# Designing an antibody Fv against an IF-2 N-terminal domain-containing protein

The target is a translation initiation factor IF-2 N-terminal domain-containing protein from candidate-phyla bacteria.

Target sequence: MAISIEKISKELEIPEDQLIKYGLKAFLEKELILTKEDISILQERYRVKEIKELEEKIKKKEIPSHPAWEDLIQWENILKQKNKLDSLLGTLV

Starting Fv, numbered sequentially along each chain: VH: QVQLQQSGPELVKPGASVKMSCKASGYIFRFYPIGWVKQRTGQGLEWIGEIELYYGNKYYNEKFKDKATLTADKSSNTAYMQLSSLTSEDSAVYFCARRFAISKVGFLYWGQGTTVTVSS VL: DIELTQSPASLSASVGETVTITCRASGNINNSLAWYQQKQGKSPQLLVYKASILMDGVPSRFSGSGSGTQYSLKINSLQPEDFGSYYCQHISYNHQVTFGGGTKLEIK

This is the structural model for those sequences.
């Protein structure tokens, strides 16, 4: 059986427009939590507070460049994703 | 150090199934997808599919969508591939490989390969 | 659905020679191309990514070039350790991966 917004709206007695708003907000909030957890794991792995500190450790050869350079790029992508999620959450009404 | 350790060789009969493993270490498992590649003796490389470990999305080469099933266990940092309804065409070495983060292109780390031999 | 046509399929050359392997894409891949070396009985090794960027530790006698649909891997002054098979590879935005058919480089 395929699940539809119409079926869920009727069974839960939530208007479709409110169901969409609740679902989008919940999704974006969950995604934001995941990005924060990913940053925390990188902070713990490299014992740094910020991405710039990781970059400096790699440049000073305090840690091996692999996989640290790949994780630095992932951290950049995670920060970009976090900024997108923050912006999207800020535009929900 | 990043390492992908694959399970040992398999000798199987036609029509059976086989499930092989690829254990990852030395990196954050969920950050990087794992792909699977087939190579028959004296032949080239064929991409089978990829499992994206963060959300669990799976992407298959259309040729292999009814042949291969990709799964993963995040608690043991292990990816799996099951091959079903085996024929002699499935006799090959199967590699797992981890995506290279700097580019959309490439697999930087490869497992040593699992040899599957299908014989009657 | 990008296809990669690699040529030649096999190539014999002597130590010290310069060889070129080509990879043609069925559509524009915007330098999203990798090259691999595979020794007999071993796993592939990434040599080049983004068409022209060498992996750390790859000798400078290797070079990748090309754009659009036409790409090449050039090996200057061939060494004994360079013999083996070479593959080009593309990955699309929808996660599909394509390998070229391979080039077997043999000692003459």
């Amino acid at each position: 059986m395929a699940i539809s917004i119409e079926k869920i709206s009727k069974e839960l007695e939530i208007p479709e427009d409110q169901l969409i708003k609740y679902g989008l907000k919940a999704f974006l909030e969950k995604e934001l939590i995941l990005t924060k957890e990913d940053i925390s794991i990188l902070q713990e792995r490299y014992r740094v507070k910020e991405i710039k500190e990781l970059e400096e450790k790699i440049k000073k050869k305090e840690i091996p460049s692999h996989p640290a350079w790949e994780d630095l790029i992932q951290w950049e992508n995670i920060l970009k994703q976090k900024n997108k999620l923050d912006s999207l959450l800020g535009t929900l009404v | 150090q990043v390492q992908l350790q694959q399970s040992g060789p398999e000798l199987v009969k036609p029509g059976a199934s086989v499930k092989m493993s690829c254990k990852a270490s030395g990196y954050i498992f969920r950050f990087y997808p794992i792909g699977w590649v087939k190579q028959r003796t004296g032949q080239g490389l064929e991409w089978i599919g990829e499992i994206e470990l963060y959300y669990g999305n799976k992407y298959y080469n259309e040729k292999f969508k009814d042949k291969a099933t990709l799964t993963a266990d995040k608690s043991s940092n292990t990816a799996y591939m099951q091959l079903s309804s085996l024929t002699s065409e499935d006799s090959a070495v199967y590699f797992c490989a981890r995506r290279f983060a700097i580019s959309k292109v490439g697999f930087l780390y490869w497992g040593q390969g699992t040899t599957v031999t299908v014989s009657s | 659905d990008i296809e990669l046509t690699q040529s030649p399929a096999s190539l014999s050359a002597s130590v010290g020679e310069t060889v070129t392997i080509t990879c043609r894409a069925s559509g524009n891949i915007n330098n999203s191309l990798a090259w691999y070396q595979q020794k007999q009985g071993k796993s592939p090794q990434l040599l080049v990514y983004k068409a022209s960027i060498l992996m750390d530790g790859v000798p400078s006698r290797f070079s990748g070039s090309g754009s659009g649909t036409q790409y090449s891997l050039k090996i200057n002054s061939l060494q004994p350790e360079d013999f083996g098979s070479y593959y080009c590879q593309h990955i699309s935005y929808n996660h599909q991966v394509t390998f070229g058919g391979g080039t077997k480089l043999e000692i003459k």

Every structure and binding outcome here is a computed prediction, with no affinity measurement behind it.

Step 1. With heavy-chain I28L, F31N and I102E plus light-chain V97I, the predicted grip is looser than the starting design's, so the start remains the incumbent. The variant has no reliable pose, leaving only the old contacts to reason from. Heavy-chain I28 lies against target I41 and R45, F31 against target D38 and L42, and I102 against target I73, while light-chain V97 makes no lasting contact. Asparagine and glutamate put polar groups where nonpolar side chains were packing, a plausible cost, though no single edit can be blamed.

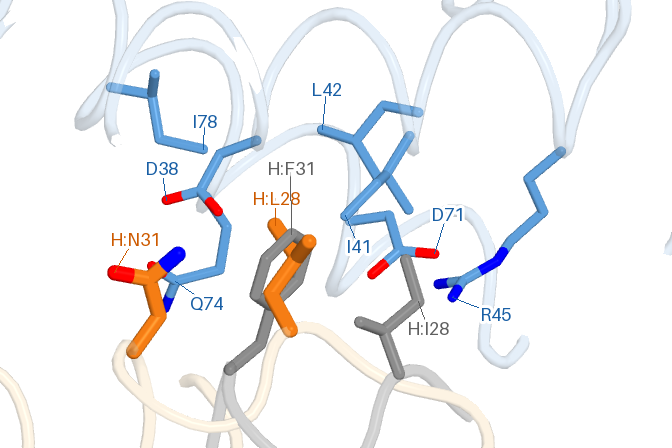
Heavy-chain I28L and F31N near target D38, I41, L42, R45 and Q74, with old side chains gray, new ones orange and target residues blue. The close-ups each come from a single predicted structure, whose polar contacts are dashed; the text counts only contacts that most of the models share.

Step 2. When heavy-chain F31W, L53V, Y54L and Y55W are applied, binding is predicted to strengthen, and this variant becomes the incumbent. The pose shifts. In CDR-H1, W31 keeps the backbone hydrogen bond to target Q74, adds a hydrogen bond to D38, and packs against Q74, N77, I78 and Q81. An indole suits such a site, offering a broad face to the helix and an NH to the carboxylate. In CDR-H2, W55 gives up the tyrosine's hydrogen bond to target E31 but covers both E31 and F27. L54 loses the contacts with target L34 and D38 and only grazes Q81, and V53 stays out of contact.

Nearby, heavy-chain R30 adds a salt bridge to target E31 alongside the one to D38, and I28 trades target R45 for D38. Heavy-chain Y32 loses its hydrogen bonding to target D71, and F100 its packing on E70. The tryptophans are attractive explanations, but the gain belongs to the whole set.

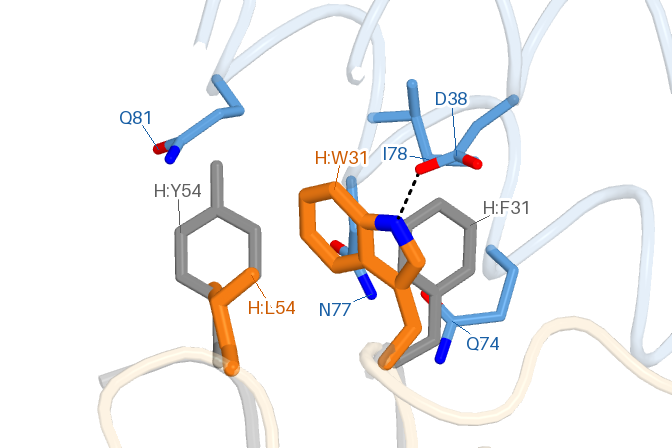
Heavy-chain F31W and Y54L near target D38, Q74, N77, I78 and Q81, with the old binder laid onto the new pose.

Step 3. For heavy-chain R30K, R98K and L108T with light-chain D56N, the computed call is much worse than the incumbent. No dependable pose emerges. In the incumbent, heavy-chain R30 bridges target E31 and D38, and R98 pairs with target E70. Heavy-chain L108 and light-chain D56 only brush the region around target H66. Lysine keeps the charge but lacks arginine's reach and its flat array of hydrogen-bond donors, so I suspect that charge alone is insufficient at one or both sites.

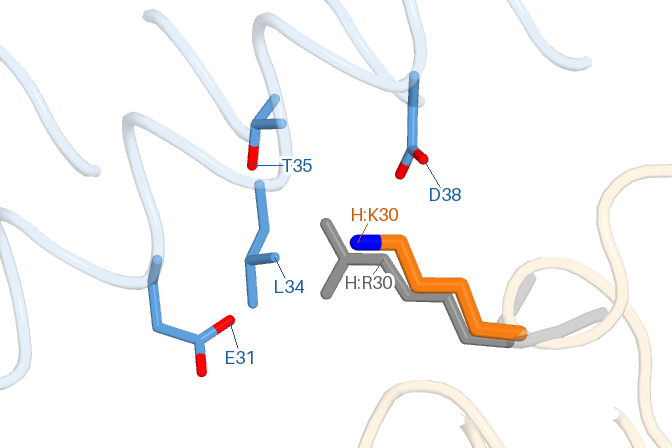
Heavy-chain R30K near target E31, L34, T35 and D38, with the variant laid onto the incumbent's pose.

Step 4. The variant carrying heavy-chain G26S, Y32S, R98G and F100W has a far looser modelled grip than the incumbent. Its placement is uncertain, but we can see what has been removed. Glycine cannot replace the salt bridge from heavy-chain R98 to target E70, and serine has no ring to stand in for Y32 against target Q74. Heavy-chain G26 and F100 were only skimming target R45 and E70, respectively, and enlarging them evidently does not rescue the combination.

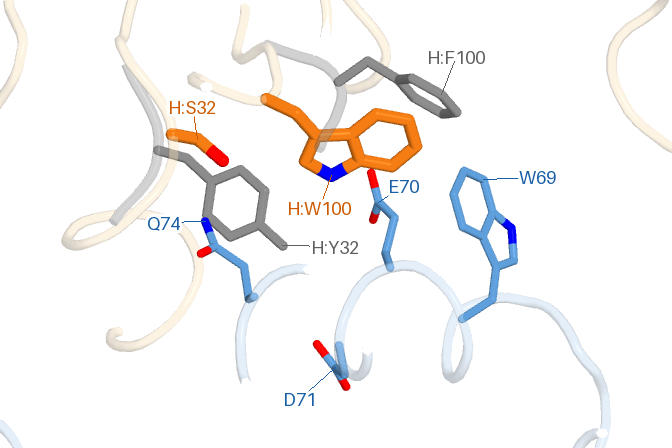
Heavy-chain F100W and Y32S near target W69, E70, D71 and Q74, with the variant laid onto the incumbent's pose.

Step 5. When heavy-chain G26A, W31M, Y32M and L54I go in, the predicted hold on the target weakens sharply, and the incumbent stays. Again the pose is unresolved. Positions 26 and 54 were marginal contacts, which draws attention to the neighbouring aromatics that met target Q74. Methionine is hydrophobic but flexible, has no flat face, and cannot supply W31's hydrogen bond to target D38. This patch may need more than nonpolar bulk.

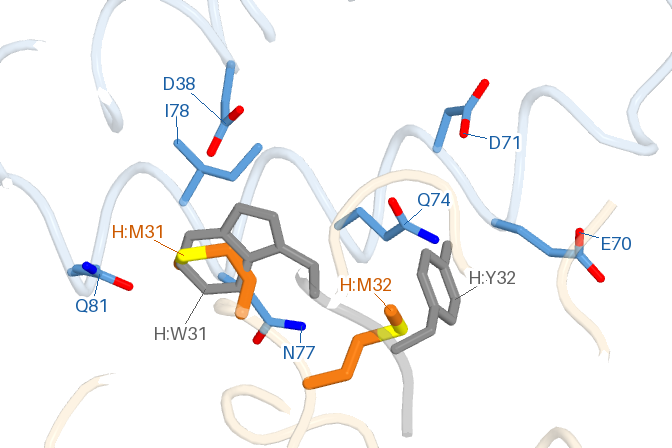
Heavy-chain W31M and Y32M near target D38, Q74, N77, I78 and Q81.

Step 6. Heavy-chain R30I, W31Y and R98K with light-chain D56A draw a predicted call of much worse. The model cannot place this variant with confidence. Isoleucine at heavy-chain 30 offers nothing to the charges of target E31 and D38, while tyrosine at 31 changes both the ring shape and the donor position beside D38. The arginine facing target E70 is altered too, and light-chain 56 is peripheral. With so many anchors disturbed together, the loss cannot be apportioned.

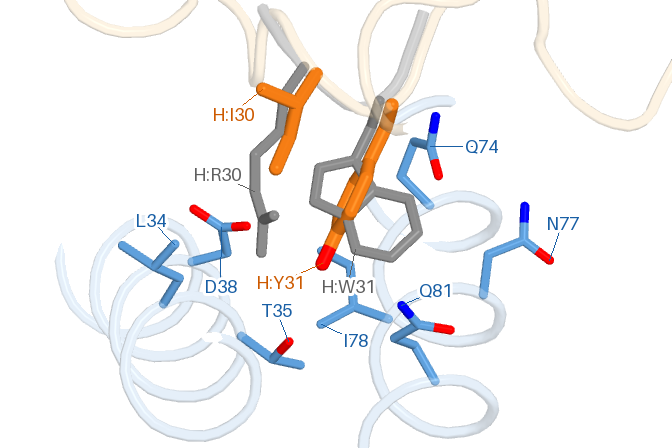
Heavy-chain W31Y and R30I near target L34, T35, D38, Q74 and I78, with the variant laid onto the incumbent's pose.

Step 7. With heavy-chain I28F, W31R, F100W and A101G, the expected grip is far looser than the incumbent's. There is no trustworthy pose to inspect. Heavy-chain I28 had fitted against target D38, I41 and L42, where a rigid phenyl ring might crowd the helix. Arginine at 31 could in principle pair with target D38, but is a poor substitute for an indole against I78. In CDR-H3, where F100 only grazed target E70, A101 both packed against that residue and hydrogen-bonded to it through the backbone. Glycine removes its methyl group and may loosen the loop.

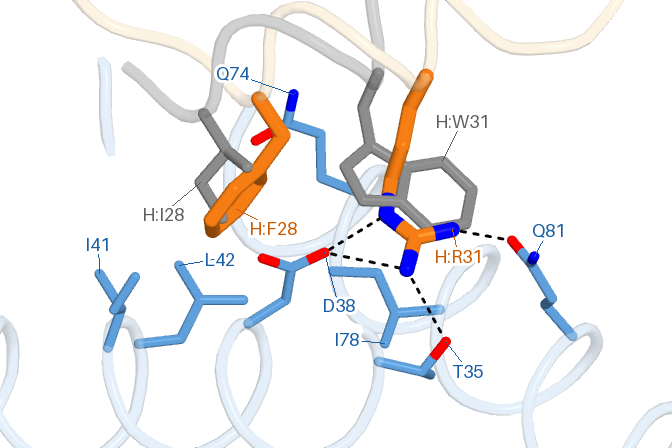
Heavy-chain W31R and I28F near target D38, I41, L42, Q74 and I78.

Step 8. When heavy-chain L108F is applied alone, predicted binding is about unchanged, and the edit is not kept. The leucine only brushed target H66 and E70. The phenylalanine packs against E70, and heavy-chain F100 now does so as well. Extra contact is not automatically useful, and perhaps nonpolar rings gain little by covering a glutamate that prefers polar partners.

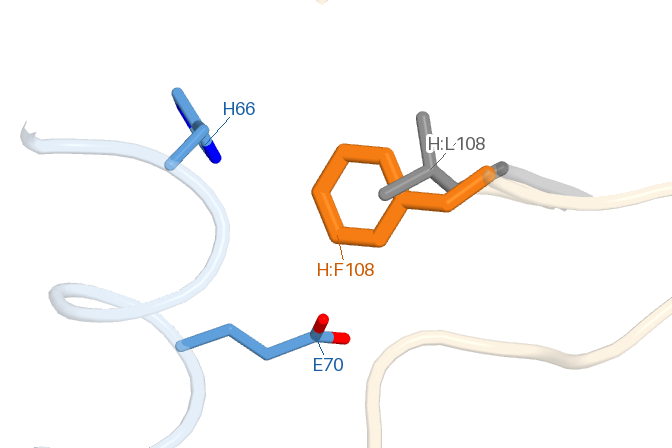
Heavy-chain L108F near target H66 and E70.

Step 9. For heavy-chain W31F, Y32G and F100L with light-chain D56L, the prediction is much worse than the incumbent. The variant finds no settled pose. Phenylalanine served at 31 in the starting design, but it lacks the donor for target D38, and here the neighbouring ring against target Q74 is deleted as well. Heavy-chain 100 and light-chain 56 were making only glancing contacts, so the CDR-H1 changes seem the likelier cause.

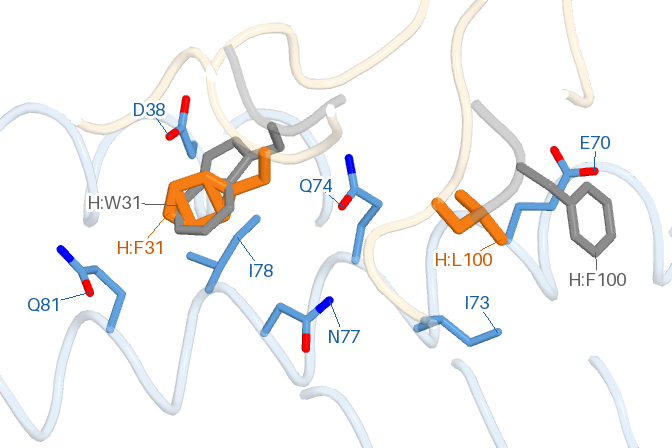
Heavy-chain W31F and F100L near target D38, E70, I73, Q74 and I78.

Step 10. The variant with heavy-chain R30K, Y32V and F100Y and light-chain D56S is predicted to grip far more loosely than the incumbent. It also lacks a credible pose, even with heavy-chain W31 and R98 intact, so those residues appear insufficient by themselves. Lysine may span target E31 and D38 less well than arginine, and valine may fall short of target Q74. The other edits add hydroxyls at the fringe, near target E70 and H66. These effects cannot be separated.

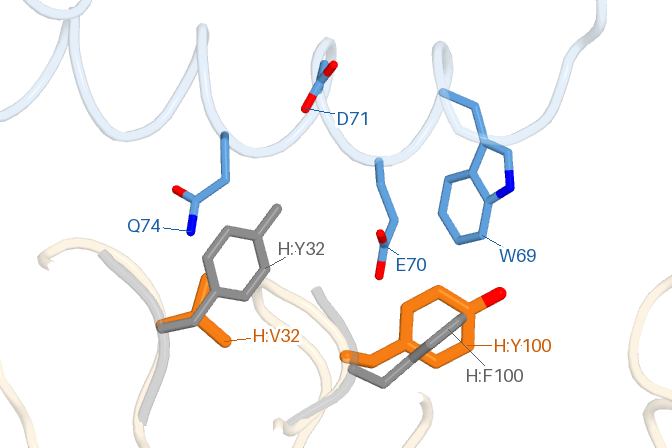
Heavy-chain F100Y and Y32V near target W69, E70, D71 and Q74, with the variant laid onto the incumbent's pose.

Step 11. When heavy-chain G26S, I28Y, W31S and W55Y are applied, modelled binding weakens greatly, and the incumbent stands. The new contacts cannot be read with any confidence. Serine at 31 gives up nearly all the side chain that lay along target Q74, N77, I78 and Q81, and tyrosine at 55 offers a smaller ring to target F27 and E31. Position 26 was only grazing target R45. As in step 7, an aromatic at 28 accompanies the loss of W31, so we cannot say whether the I41 and L42 patch itself rejects a ring.

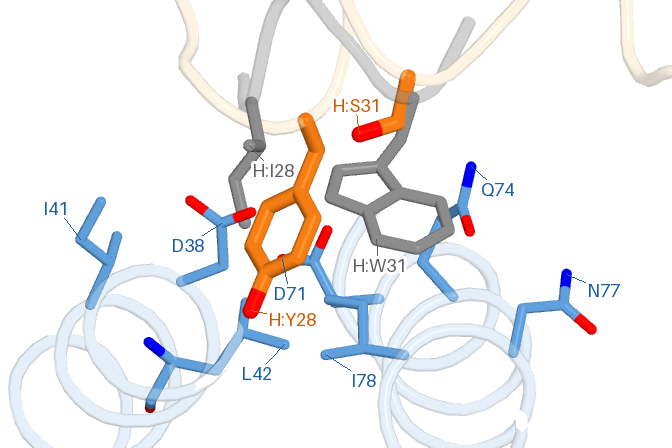
Heavy-chain W31S and I28Y near target D38, I41, L42, Q74 and I78, with the variant laid onto the incumbent's pose.

Step 12. For heavy-chain I28L alone, the computed call is much better, and this becomes the incumbent. Leucine packs against the same target residues as isoleucine, D38, I41 and L42, so the contacts do not explain the gain. Moving the branch one carbon farther from the backbone may improve the fit or ease the loop's conformation. The same edit was part of the losing set in step 1, on a different background, which shows how little a combined result says about each member.

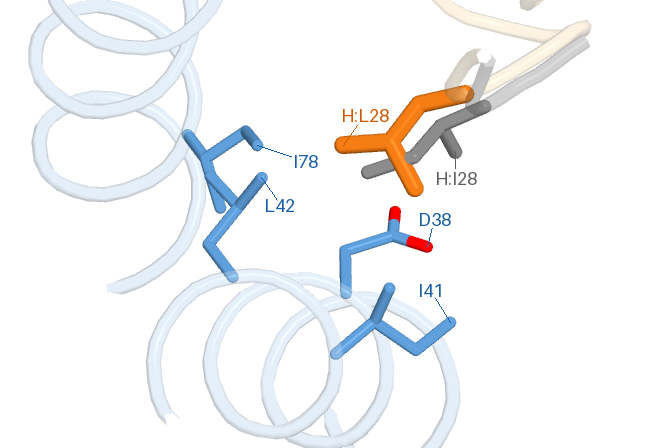
Heavy-chain I28L near target D38, I41, L42 and I78.

Step 13. With heavy-chain W31Y, W55Y, F100G and I102L, the predicted grip is far looser than the new incumbent's. This time there is a pose to examine. Y31 still hydrogen-bonds to target D38 and packs on I78, but loses the backbone bond to Q74 and the packing on N77 and Q81. Y55 stays against target F27 and E31 and adds hydrogen bonds to E31 and Q81. L102 keeps target I73 but loses W69, G100 remains marginal at E70, and light-chain D56 now packs on target H66. The new contacts do not compensate, and my best guess is that tyrosine fills the site at 31 less completely.

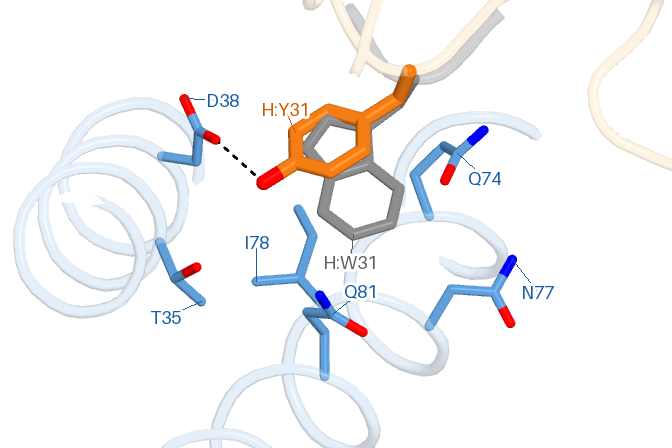
Heavy-chain W31Y near target D38, Q74, N77, I78 and Q81.

Step 14. When heavy-chain F100G, I102S and K104D and light-chain I53T are applied, binding is expected to strengthen, and all four pass into the incumbent. None makes a substantial new contact. G100 still just skims target E70, while S102 gives up the packing on W69 and only brushes I73. Heavy-chain 104 and light-chain 53 have no persistent target contact before or after. The gains appear elsewhere, with heavy-chain A101 packing on target Q74 and R30 hydrogen-bonding to target T35. Trimming CDR-H3 may let the Fv seat more closely, although no edit is isolated and F100G also appeared in the losing set of step 13.

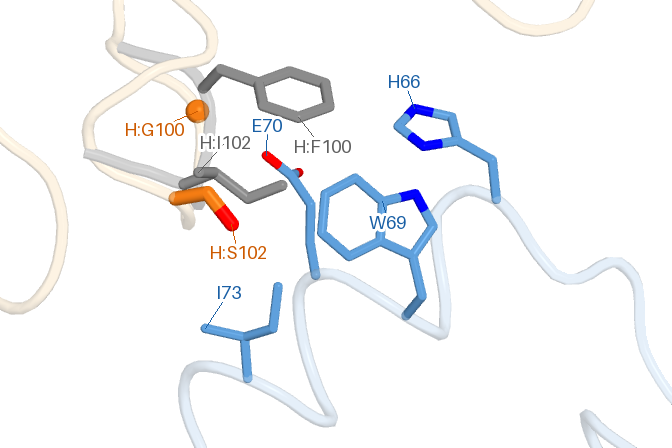
Heavy-chain I102S and F100G near target H66, W69, E70 and I73.

Step 15. Heavy-chain W31N, W55K, S102V and V105W get a predicted call of much worse than the incumbent. N31 keeps the backbone bond to target Q74 and packs against Q74 and I78, but loses D38, N77 and Q81. K55 makes no stable contact, despite a charge that might have suited target E31, so the packing on F27 and E31 is gone. V102 remains marginal at target I73, and heavy-chain A101 loses target Q74. W105 does reach target E70, but an aromatic there apparently cannot make up for the tryptophans removed.

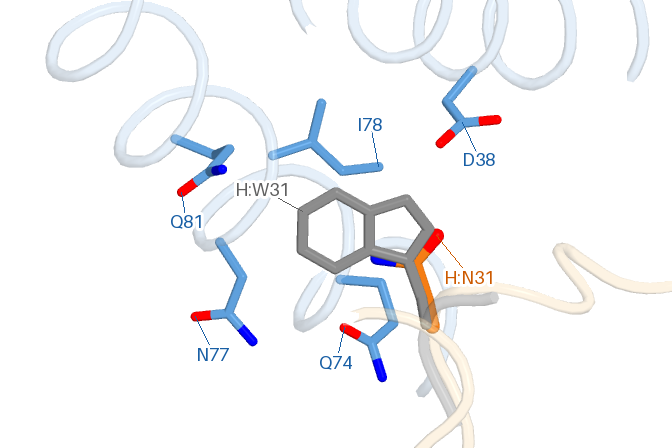
Heavy-chain W31N near target D38, Q74, N77, I78 and Q81.

Step 16. The heavy-chain R30A variant's computed grip is far looser than the incumbent's, and the edit is dropped. The arginine formed salt bridges with target E31 and D38, packed along L34 and hydrogen-bonded to T35, and alanine does none of this. Heavy-chain K74 picks up a salt bridge to target E31, and W31 adds packing on target Q74, without recovering the loss. Because this edit stands alone, it is direct evidence that the predicted interface depends on R30.

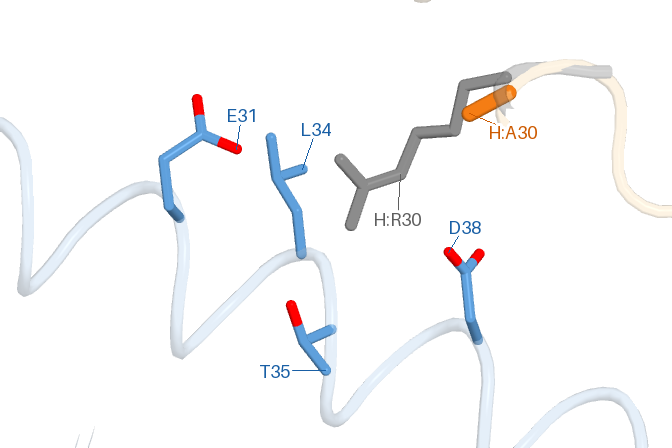
Heavy-chain R30A near target E31, L34, T35 and D38.

The best design overall is the one from step 14, predicted to bind far better than the start and with a confidently modelled interface. It carries heavy-chain I28L, F31W, L53V, Y54L, Y55W, F100G, I102S and K104D, and light-chain I53T.

Final sequence: VH: QVQLQQSGPELVKPGASVKMSCKASGYLFRWYPIGWVKQRTGQGLEWIGEIEVLWGNKYYNEKFKDKATLTADKSSNTAYMQLSSLTSEDSAVYFCARRGASSDVGFLYWGQGTTVTVSS VL: DIELTQSPASLSASVGETVTITCRASGNINNSLAWYQQKQGKSPQLLVYKASTLMDGVPSRFSGSGSGTQYSLKINSLQPEDFGSYYCQHISYNHQVTFGGGTKLEIK

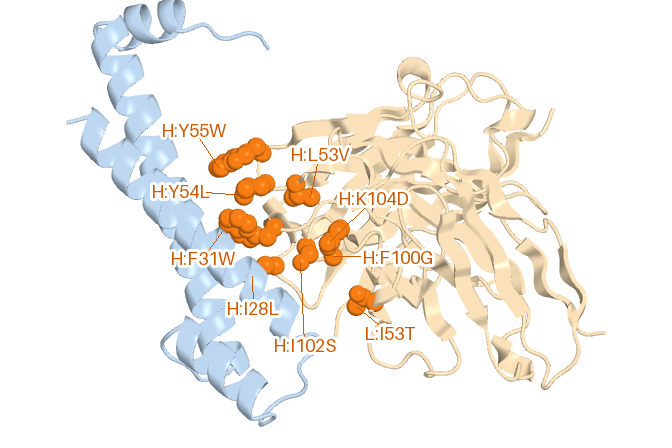
The whole final complex, with the target pale blue, the binder pale orange and the side chains that differ from the start shown as orange spheres.

The predictions favor a heavy-chain interface centred on CDR-H1, meeting a helical surface that mixes acidic and hydrophobic residues. The firmest preferences, each tested alone, are leucine over isoleucine at heavy-chain 28, against target D38, I41 and L42, and arginine over alanine at 30, spanning target E31 to D38. Tryptophan is favored at 31, where it hydrogen-bonds to target D38 and packs along N77, I78 and Q81. Every later variant replacing it fared much worse, though always with other edits present. With the same caveat, the models favor heavy-chain Y32 against target Q74, W55 over target F27 and E31, and R98 paired with target E70. A small heavy-chain A101 sits against target E70, I73 and Q74, and Y109 hydrogen-bonds to target H66.

Heavy-chain 100 and 102 can be small, and added aromatic packing on target E70 brings no evident benefit. The predictions argue against stripping the rings from heavy-chain 31, 32 and 55, removing the arginines that face the target's carboxylates, or assuming that lysine can take their place.